# Substitutions in a three-helix minibinder against a bacterial decarboxylase

Target, a bacterial protein annotated as a decarboxylase (possibly one domain of it): MPYYVFKITQPNPMIKNLDMQQACEAYPEARELARSLRAQQEPGDKAIVKIVFAASLLEAEENLHETREKPILMEWEK

Starting minibinder, 74 residues: SERELERAYKRVMNQLADITAEAEQVGDMDLANYIVREMSKGRDAAFIRRMRKLIAAARARVRRKRLALLAQNQ

Co-folded model of the target and the binder:
């Protein structure tokens, strides 16, 4: 199950851009890529670098969009 | 159930990734490196329970560091 490294921009409240950089098989690989991307960001670059652990790219994108929607707290586990 | 365990595992791994990045942002590299080492040490229910405790402790430690840095700089 991969770790997806994304660059996320939100130019306005209505638009969220998800730019997948790489799918990594191990977390340390994804972490080093994310750290490298953050270190290369210029001042004023508002992109957020985030690692998402998910079964697929679609699931990762869904998770990233759901984080913005203040979801109703539901018990997914007992 | 196995599906519930998998969902819990995915959730804690995402939370661990987030708090690792937050620890790095406040300069707490010892915490960040510790979390990364722990992430590979299991995936069963016992591991998930340990990671939930680690996440809570790490969040508290990062919050304290953030407050200290803010007080120091402003």
């Amino acid at each position: 199950m991969p770790y997806y490294v994304f660059k996320i921009t939100q130019p306005n409240p209505m638009i969220k851009n998800l730019d997948m950089q790489q799918a990594c098989e191990a977390y340390p690989e994804a972490r080093e890529l994310a750290r490298s991307l953050r270190a290369q960001q210029e001042p004023g670059d508002k992109a957020i670098v985030k690692i998402v652990f998910a079964a697929s790219l679609l699931e990762a994108e869904e998770n990233l969009h759901e984080t913005r929607e203040k979801p109703i707290l539901m018990e997914w586990e007992k | 159930s196995e599906r519930e365990l998998e969902r819990a595992y995915k959730r804690v791994m995402n939370q661990l990734a987030d708090i690792t990045a937050e620890a790095e942002q406040v300069g707490d590299m010892d915490l960040a490196n510790y979390i990364v080492r722990e992430m590979s040490k299991g995936r069963d229910a016992a591991f998930i329970r340990r990671m939930r405790k680690l996440i809570a402790a790490a969040r508290a430690r990062v919050r304290r560091k953030r407050l200290a840095l803010l007080a120091q700089n402003q």

## The site and the starting interface

The target site combines helical residues Tyr27, Arg31, Arg35, Arg38 and Glu59 with strand residues Tyr3, Lys50, Ile51, Val52 and Phe53, plus Ala55 in a loop. It therefore offers a greasy, aromatic surface beside a strongly positive one.

In the starting model, helix 1 of the binder did most of the work. Tyr9, Lys10, Met13 and Asn14 packed against target Phe53. Lys10 also formed a salt bridge with target Glu59, and Asn14 hydrogen-bonded to the backbone of target Phe53. Ala17 met target Tyr27, while Glu24 paired with target Arg31, Arg35 and Arg38. From helix 2, Asn33 hydrogen-bonded to target Arg31, and Val36 and Met39 packed on target Tyr27.

All structures and outcomes here are computed, with binding effects predicted from modelled interfaces; nothing was measured. Each trial altered the incumbent, the best-ranked design so far.

## Trial 1: Glu24Ile and Met39Val

Binder Glu24 held the salt bridges to target Arg31, Arg35 and Arg38; binder Met39 packed on target Tyr27. With both substitutions the design ranked far lower, and the incumbent stayed. The model gave no dependable placement, so new contacts cannot be read. Isoleucine's lack of charge opposite three arginines may have contributed, but the two changes were not separated.

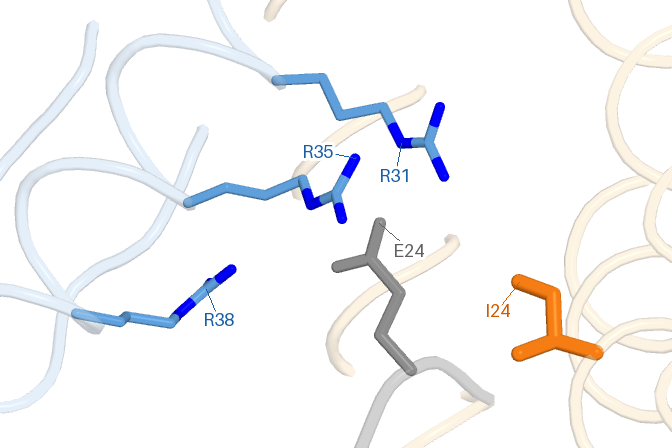
Glu24Ile laid onto the earlier design's pose, with the old side chain gray, the new one orange, and target Arg31, Arg35 and Arg38 blue. In every panel, a dashed line is a polar contact in that particular model; the text follows the consensus of the predictions, so the two can differ.

## Trial 2: Met13Arg and Met29Phe

Binder Met13 packed on target Phe53, and Met29, on helix 2, lightly touched target Arg31 and Arg35. The pair ranked lower and was not carried forward. Arg13 still packed on target Phe53 and gained a hydrogen bond to target Tyr3, but Phe29 made no lasting contact and Glu24 lost its salt bridge with target Arg38. That lost charge pairing may have outweighed the gain.

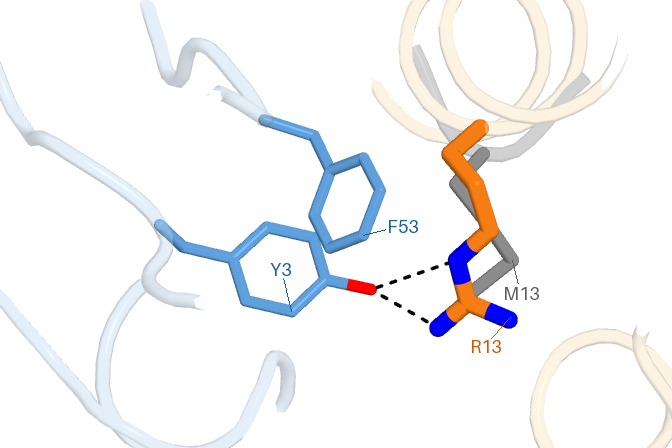
Met13Arg, with target Tyr3 and Phe53.

## Trial 3: Glu24Gln and Asn33Leu

This trial changed two residues facing the target's arginines: binder Glu24, with its three salt bridges, and Asn33, hydrogen-bonded to target Arg31. The result ranked far lower, leaving the incumbent in place. No reliable pose emerged. Glutamine is polar but uncharged and leucine cannot hydrogen-bond through its side chain, so weaker pairing with the arginines is a plausible cause.

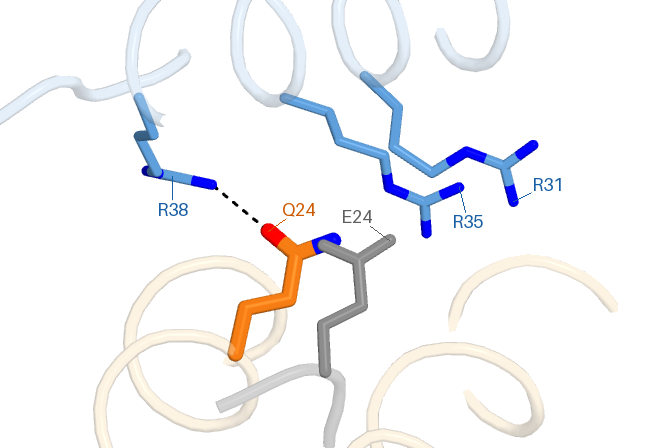
Glu24Gln, with target Arg31, Arg35 and Arg38.

## Trial 4: Lys10Gln and Ala32Trp

Binder Lys10 packed on target Met1 and Phe53 and bridged to target Glu59; Ala32, on helix 2, only grazed target Arg31. Together the substitutions ranked far lower and were dropped. The binding position became uncertain. Tryptophan is much bulkier than alanine and may not have fitted, though the loss of lysine's charge could also have mattered.

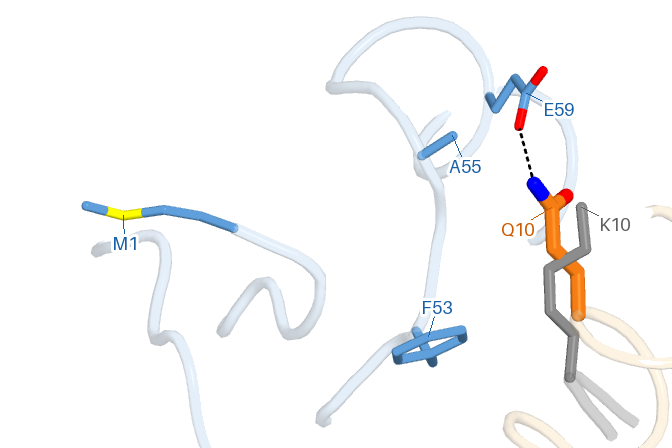
Lys10Gln, with target Met1, Phe53, Ala55 and Glu59.

## Trial 5: Lys10Leu and Glu24Trp

Both substitutions removed a charged binder residue: Lys10, paired with target Glu59, and Glu24, paired with the three target arginines. The double variant fell far below the incumbent, which was retained. Its modelled position was too uncertain to yield contacts. Neither leucine nor tryptophan can form a salt bridge, a likely shared weakness.

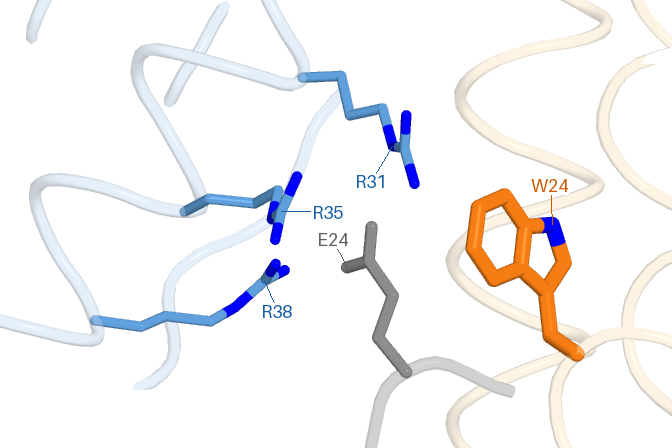
Glu24Trp laid onto the earlier design's pose, with target Arg31, Arg35 and Arg38.

## Trial 6: Asp18Tyr and Arg52Ile

Binder Asp18 lay lightly against target Lys50, while Arg52, on helix 3, had no lasting target contact. The variant ranked lower, so the incumbent was kept. Tyr18 brushed target Ile51 and Val52. Ile52 packed on target Ile72 and Trp76, with Leu5 and Ala8 also reaching Trp76 and Arg11 reaching Ile72. These added contacts do not explain the decline; losing a negative charge near target Lys50 is one possibility.

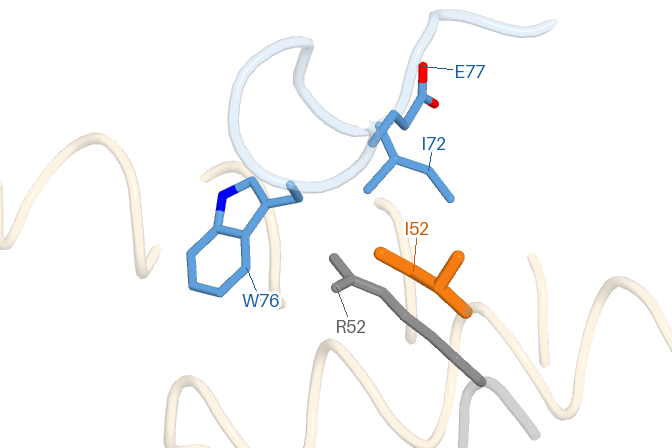
Arg52Ile, with target Ile72, Trp76 and Glu77.

## Trial 7: Ala8Glu and Asp30Glu

Neither binder Ala8, on helix 1, nor Asp30, on helix 2, held a lasting contact with the target. The new version ranked about level with the incumbent and did not replace it. Glu8 and Glu30 made no steady contact either, which fits the negligible change.

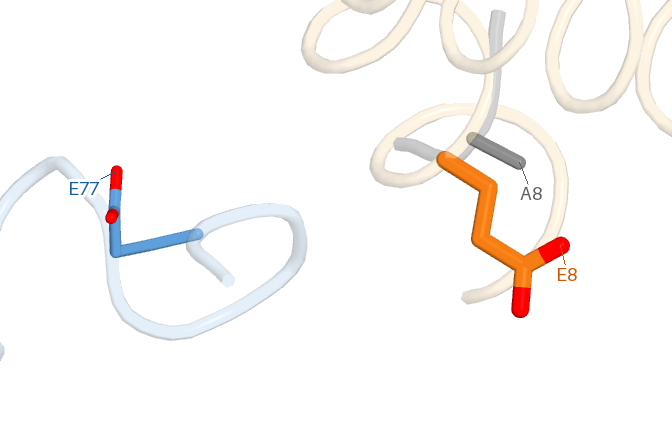
Ala8Glu, with target Glu77.

## Trial 8: Met29Glu and Ala56Lys

Binder Met29 lightly touched target Arg31 and Arg35; Ala56, on helix 3, did not engage the target. This combination ranked higher and became the new incumbent. Glu29 formed a salt bridge with target Arg35, whereas Lys56 remained without contact. The opposite charges at position 29 offer the likelier explanation, although Lys56 was not tested separately.

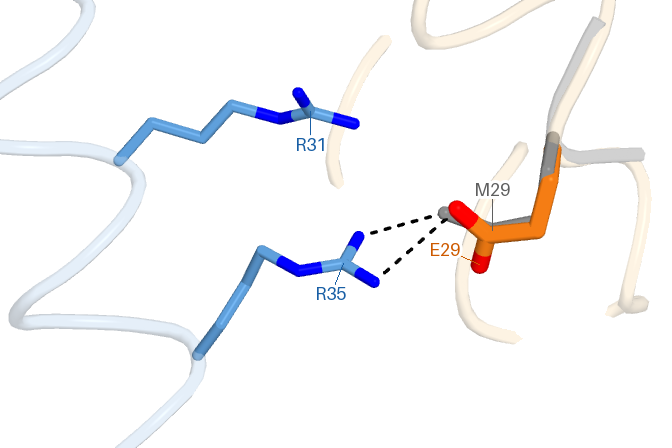
Met29Glu, with target Arg31 and Arg35.

## Trial 9: Lys10Asn and Asn14Leu

Two neighboring contacts on helix 1 changed: binder Lys10, bridged to target Glu59, and Asn14, which packed on target Phe53 and hydrogen-bonded to its backbone. The outcome was a far lower rank, and neither substitution was kept. No trustworthy pose remained. Leucine cannot replace asparagine's side-chain hydrogen bond, but the shorter, uncharged Asn10 may also have contributed.

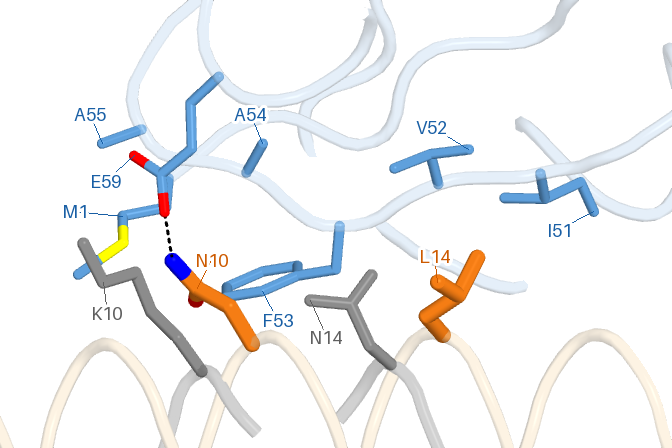
Lys10Asn and Asn14Leu, with target Met1, Ile51, Val52, Phe53, Ala54, Ala55 and Glu59.

## Trial 10: Lys10Trp and Met39Glu

Here binder Lys10, with its packing and salt bridge to target Glu59, became aromatic, while Met39, packed on target Tyr27, became acidic. The design ranked far lower and the incumbent stood. Contacts could not be assigned with confidence. Loss of the lysine charge and of a hydrophobic side chain against target Tyr27 are both plausible causes.

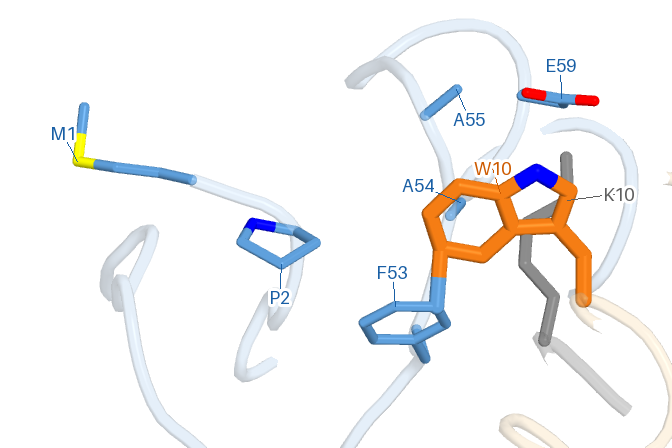
Lys10Trp, with target Met1, Pro2, Phe53, Ala54, Ala55 and Glu59.

## Trial 11: Glu6Val and Arg11Trp

Binder Glu6 lightly touched target Met1, and Arg11 had no steady contact. The substitutions left the rank about unchanged, so they were not adopted. Val6 lost the light touch, Trp11 packed on target Pro71, and the binder shifted, with Arg52 forming a salt bridge to target Glu77. The new contacts may simply have offset what the shift cost.

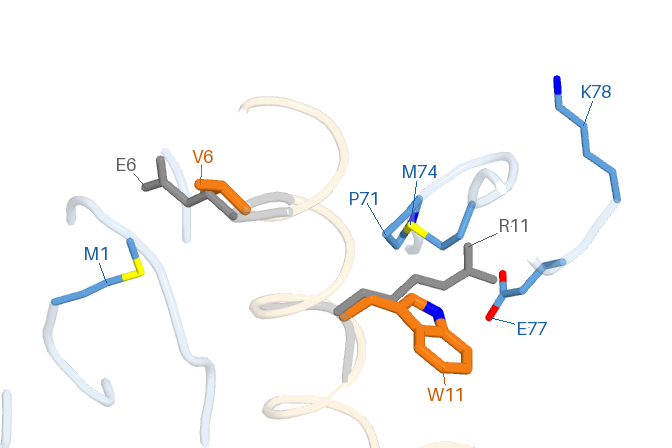
Arg11Trp and Glu6Val, with target Met1, Pro71, Met74, Glu77 and Lys78.

## Trial 12: Asn14Val and Thr20Trp

Binder Asn14 again supplied the hydrogen bond to the backbone of target Phe53, while Thr20 lay lightly against target Tyr27 and Arg31. The pair ranked far lower and was discarded. The model could not place it reliably. Valine lacks a side chain able to hydrogen-bond, a likely handicap, but the bulky Trp20 cannot be excluded as a cause.

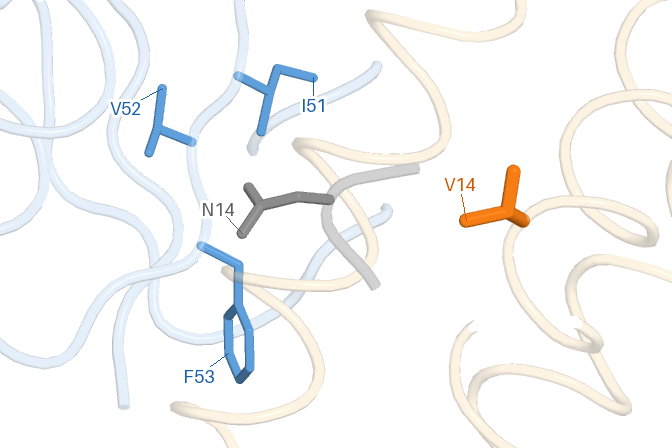
Asn14Val laid onto the earlier design's pose, with target Ile51, Val52 and Phe53.

## Trial 13: Lys10Gln and Thr20Ile

Binder Lys10 packed on target Met1 and Phe53 and bridged to target Glu59; Thr20 only brushed target Tyr27 and Arg31. This version ranked higher and became the incumbent. Gln10 kept the packing and hydrogen-bonded to target Glu59 and the backbone of target Phe53. Ile20 packed on target Tyr27, though Ala17 lost its packing there. Isoleucine's greater hydrophobicity probably suited the tyrosine, but the two contributions remain unseparated.

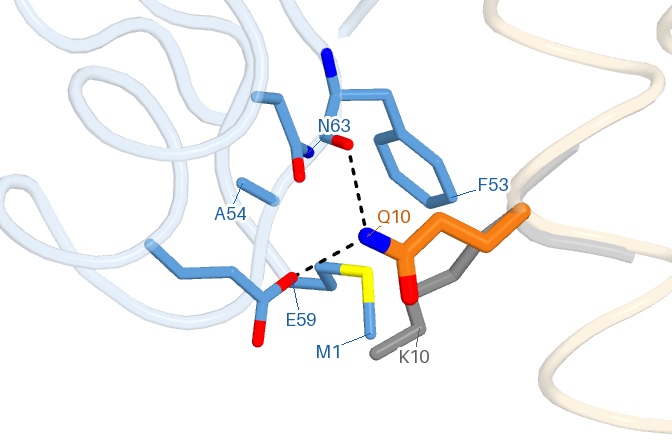
Lys10Gln, with target Met1, Phe53, Ala54, Glu59 and Asn63.

## Trial 14: Gln10Lys and Asn33Asp

This trial restored lysine in place of binder Gln10, which packed on target Met1 and Phe53 and hydrogen-bonded to target Phe53 and Glu59. It also changed Asn33, hydrogen-bonded to target Arg31. The variant ranked far lower, and Gln10 and Asn33 were retained. No secure pose was found. Both new residues carry charges that could pair with the target, so simple chemistry does not explain the size of the fall.

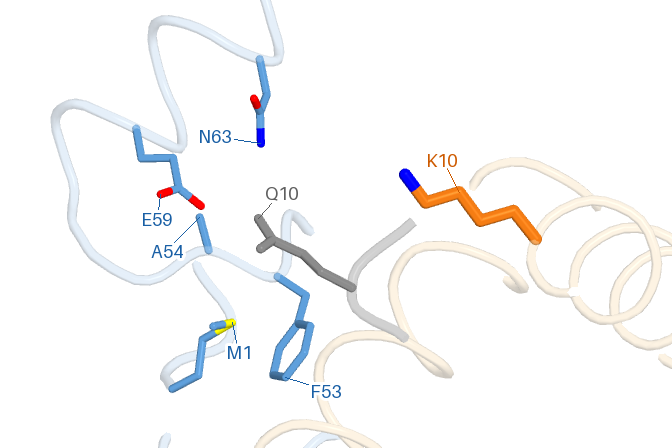
Gln10Lys laid onto the earlier design's pose, with target Met1, Phe53, Ala54, Glu59 and Asn63.

## Trial 15: Gln10Asn and Glu24Trp

Binder Gln10 contributed packing and hydrogen bonds near target Phe53 and Glu59; Glu24 supplied salt bridges to target Arg31, Arg35 and Arg38. Changing both sent the rank far down, and the incumbent was unchanged. The predicted arrangement was again unreliable. Tryptophan's missing negative charge is a likely factor, while the effect of the shorter Asn10 is unresolved.

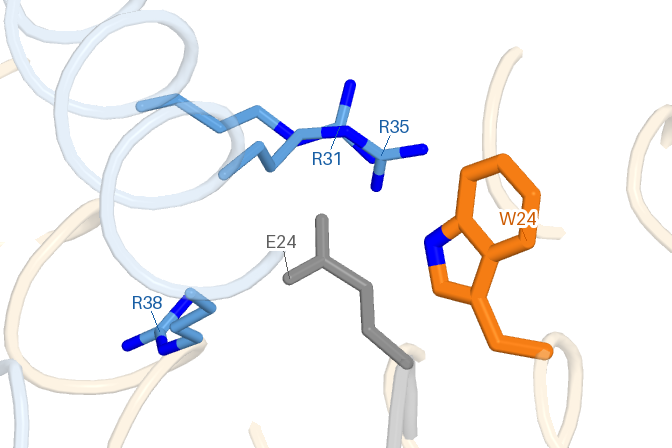
Glu24Trp laid onto the earlier design's pose, with target Arg31, Arg35 and Arg38.

## Trial 16: Gln10Ile and Ala21Leu

Binder Gln10 combined packing on target Met1 and Phe53 with hydrogen bonds; Ala21, on helix 1, barely met target Arg38. The double substitution ranked far lower and was rejected. Ile10 kept the packing but lost the hydrogen bonds. Leu21 packed on target Arg38, and Glu29 added a salt bridge with target Arg31. Isoleucine's nonpolar side chain may explain part of the loss, but Leu21 could also be responsible.

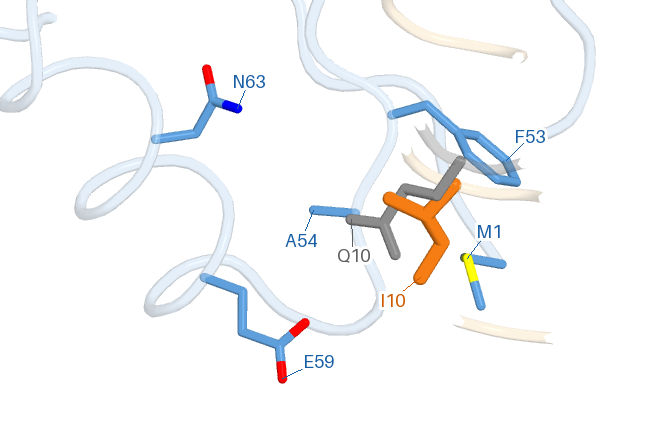
Gln10Ile, with target Met1, Phe53, Ala54, Glu59 and Asn63.

## Trial 17: Asn33Asp and Leu70Glu

Binder Asn33 hydrogen-bonded to target Arg31, whereas Leu70, on helix 3, had no steady target contact. Together, Asp33 and Glu70 ranked lower, so the incumbent persisted. Asp33 formed a salt bridge with target Arg31; Glu70 stayed out of contact. The contacts do not account for the decline: an apparently suitable charge pair did not bring a better prediction.

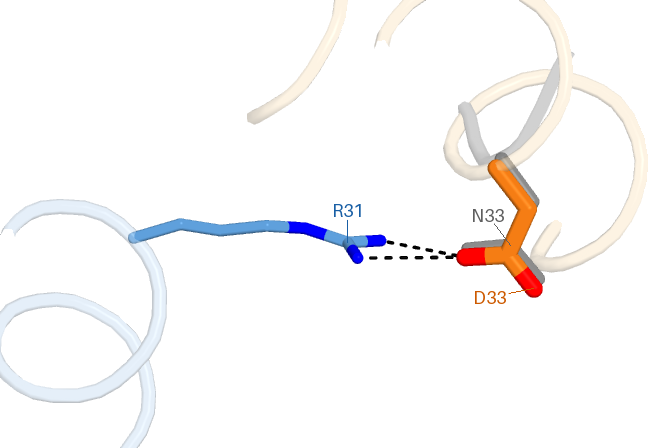
Asn33Asp, with target Arg31.

## Trial 18: Asp18Ser and Ala21Leu

Binder Asp18 lightly touched target Lys50, and Ala21 lightly touched target Arg38. The pair ranked far lower and was set aside. Its pose could not be trusted. Serine removes a negative charge near target Lys50, while leucine adds bulk at position 21; either could have contributed.

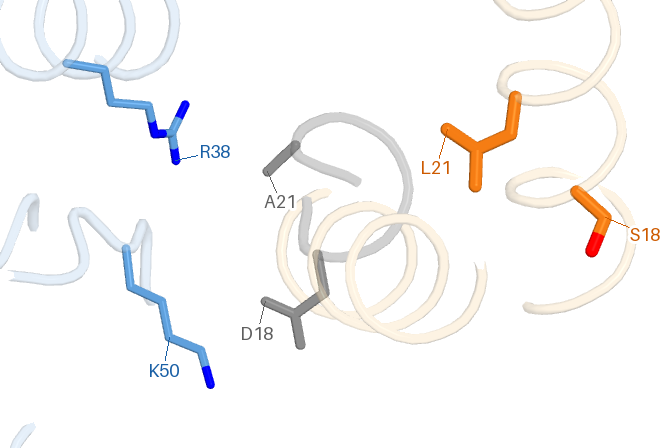
Asp18Ser and Ala21Leu laid onto the earlier design's pose, with target Arg38 and Lys50.

## Trial 19: Ala17Met and Val36Ala

Binder Ala17 only skimmed target Tyr27 and Ile51, while Val36 packed on target Tyr27 and Arg31. The new design ranked higher and replaced the incumbent. Met17 packed on target Tyr3, Tyr27, Ile51, Val52 and Phe53; Ala36 retained only light touches. Asp18 gained a salt bridge with target Lys50 and Ile20 packed on target Arg31, although Gln10 lost both hydrogen bonds. Methionine's larger hydrophobic side chain probably helped, but Ala36 came with it.

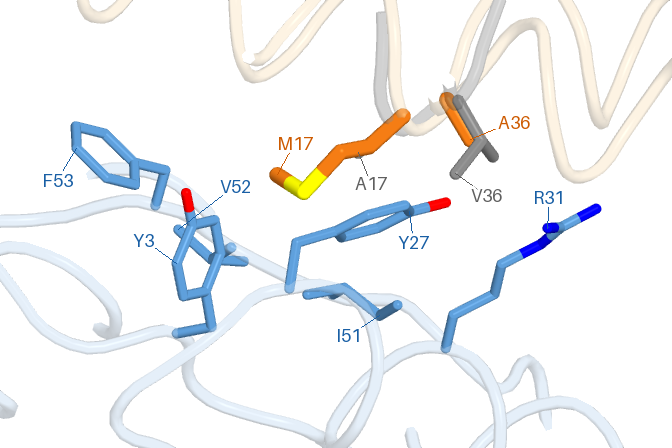
Ala17Met and Val36Ala, with target Tyr3, Tyr27, Arg31, Ile51, Val52 and Phe53.

## The final design

The product of Trial 19 was the overall best and ranked far higher than the start. It carried Lys10Gln, Ala17Met, Thr20Ile, Met29Glu, Val36Ala and Ala56Lys, with a confidently modelled interface.

Final minibinder: SERELERAYQRVMNQLMDIIAEAEQVGDEDLANYIAREMSKGRDAAFIRRMRKLIKAARARVRRKRLALLAQNQ

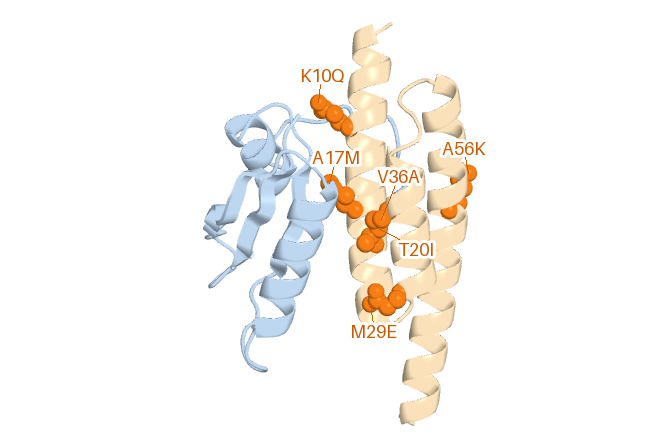
The whole final complex, with the target pale blue, the binder pale orange, and side chains that differ from the start shown as orange spheres.

## What this target wants from a binder

The predictions favor a hydrophobic center on helix 1. Tyr9 and Met13 pack on target Phe53, Met17 covers the strand surface and target Tyr27, and Ile20 extends that contact toward target Arg31. On helix 2, Met39 also packs on target Tyr27; both replacements tried there accompanied large declines, but never alone.

Asn14 is best kept for its hydrogen bond to the backbone of target Phe53, since leucine and valine both appeared in much lower-ranked designs. At position 10, glutamine is favored in the final setting, though it failed beside Trp32 and its hydrogen bonds were absent from the final model.

Acidic residues suit the positive surface: Glu24 faces target Arg31, Arg35 and Arg38, Glu29 pairs with target Arg35, and Asp18 with target Lys50. The predictions advise against uncharged replacements at position 24. Charge alone is not enough, however: Asn33 is preferable to the aspartate tried there, despite the latter's salt bridge with target Arg31.

Added bulk deserves caution at positions 21 and 32, where leucine and tryptophan accompanied large declines. Because every trial paired substitutions, these remain predicted preferences, not isolated effects.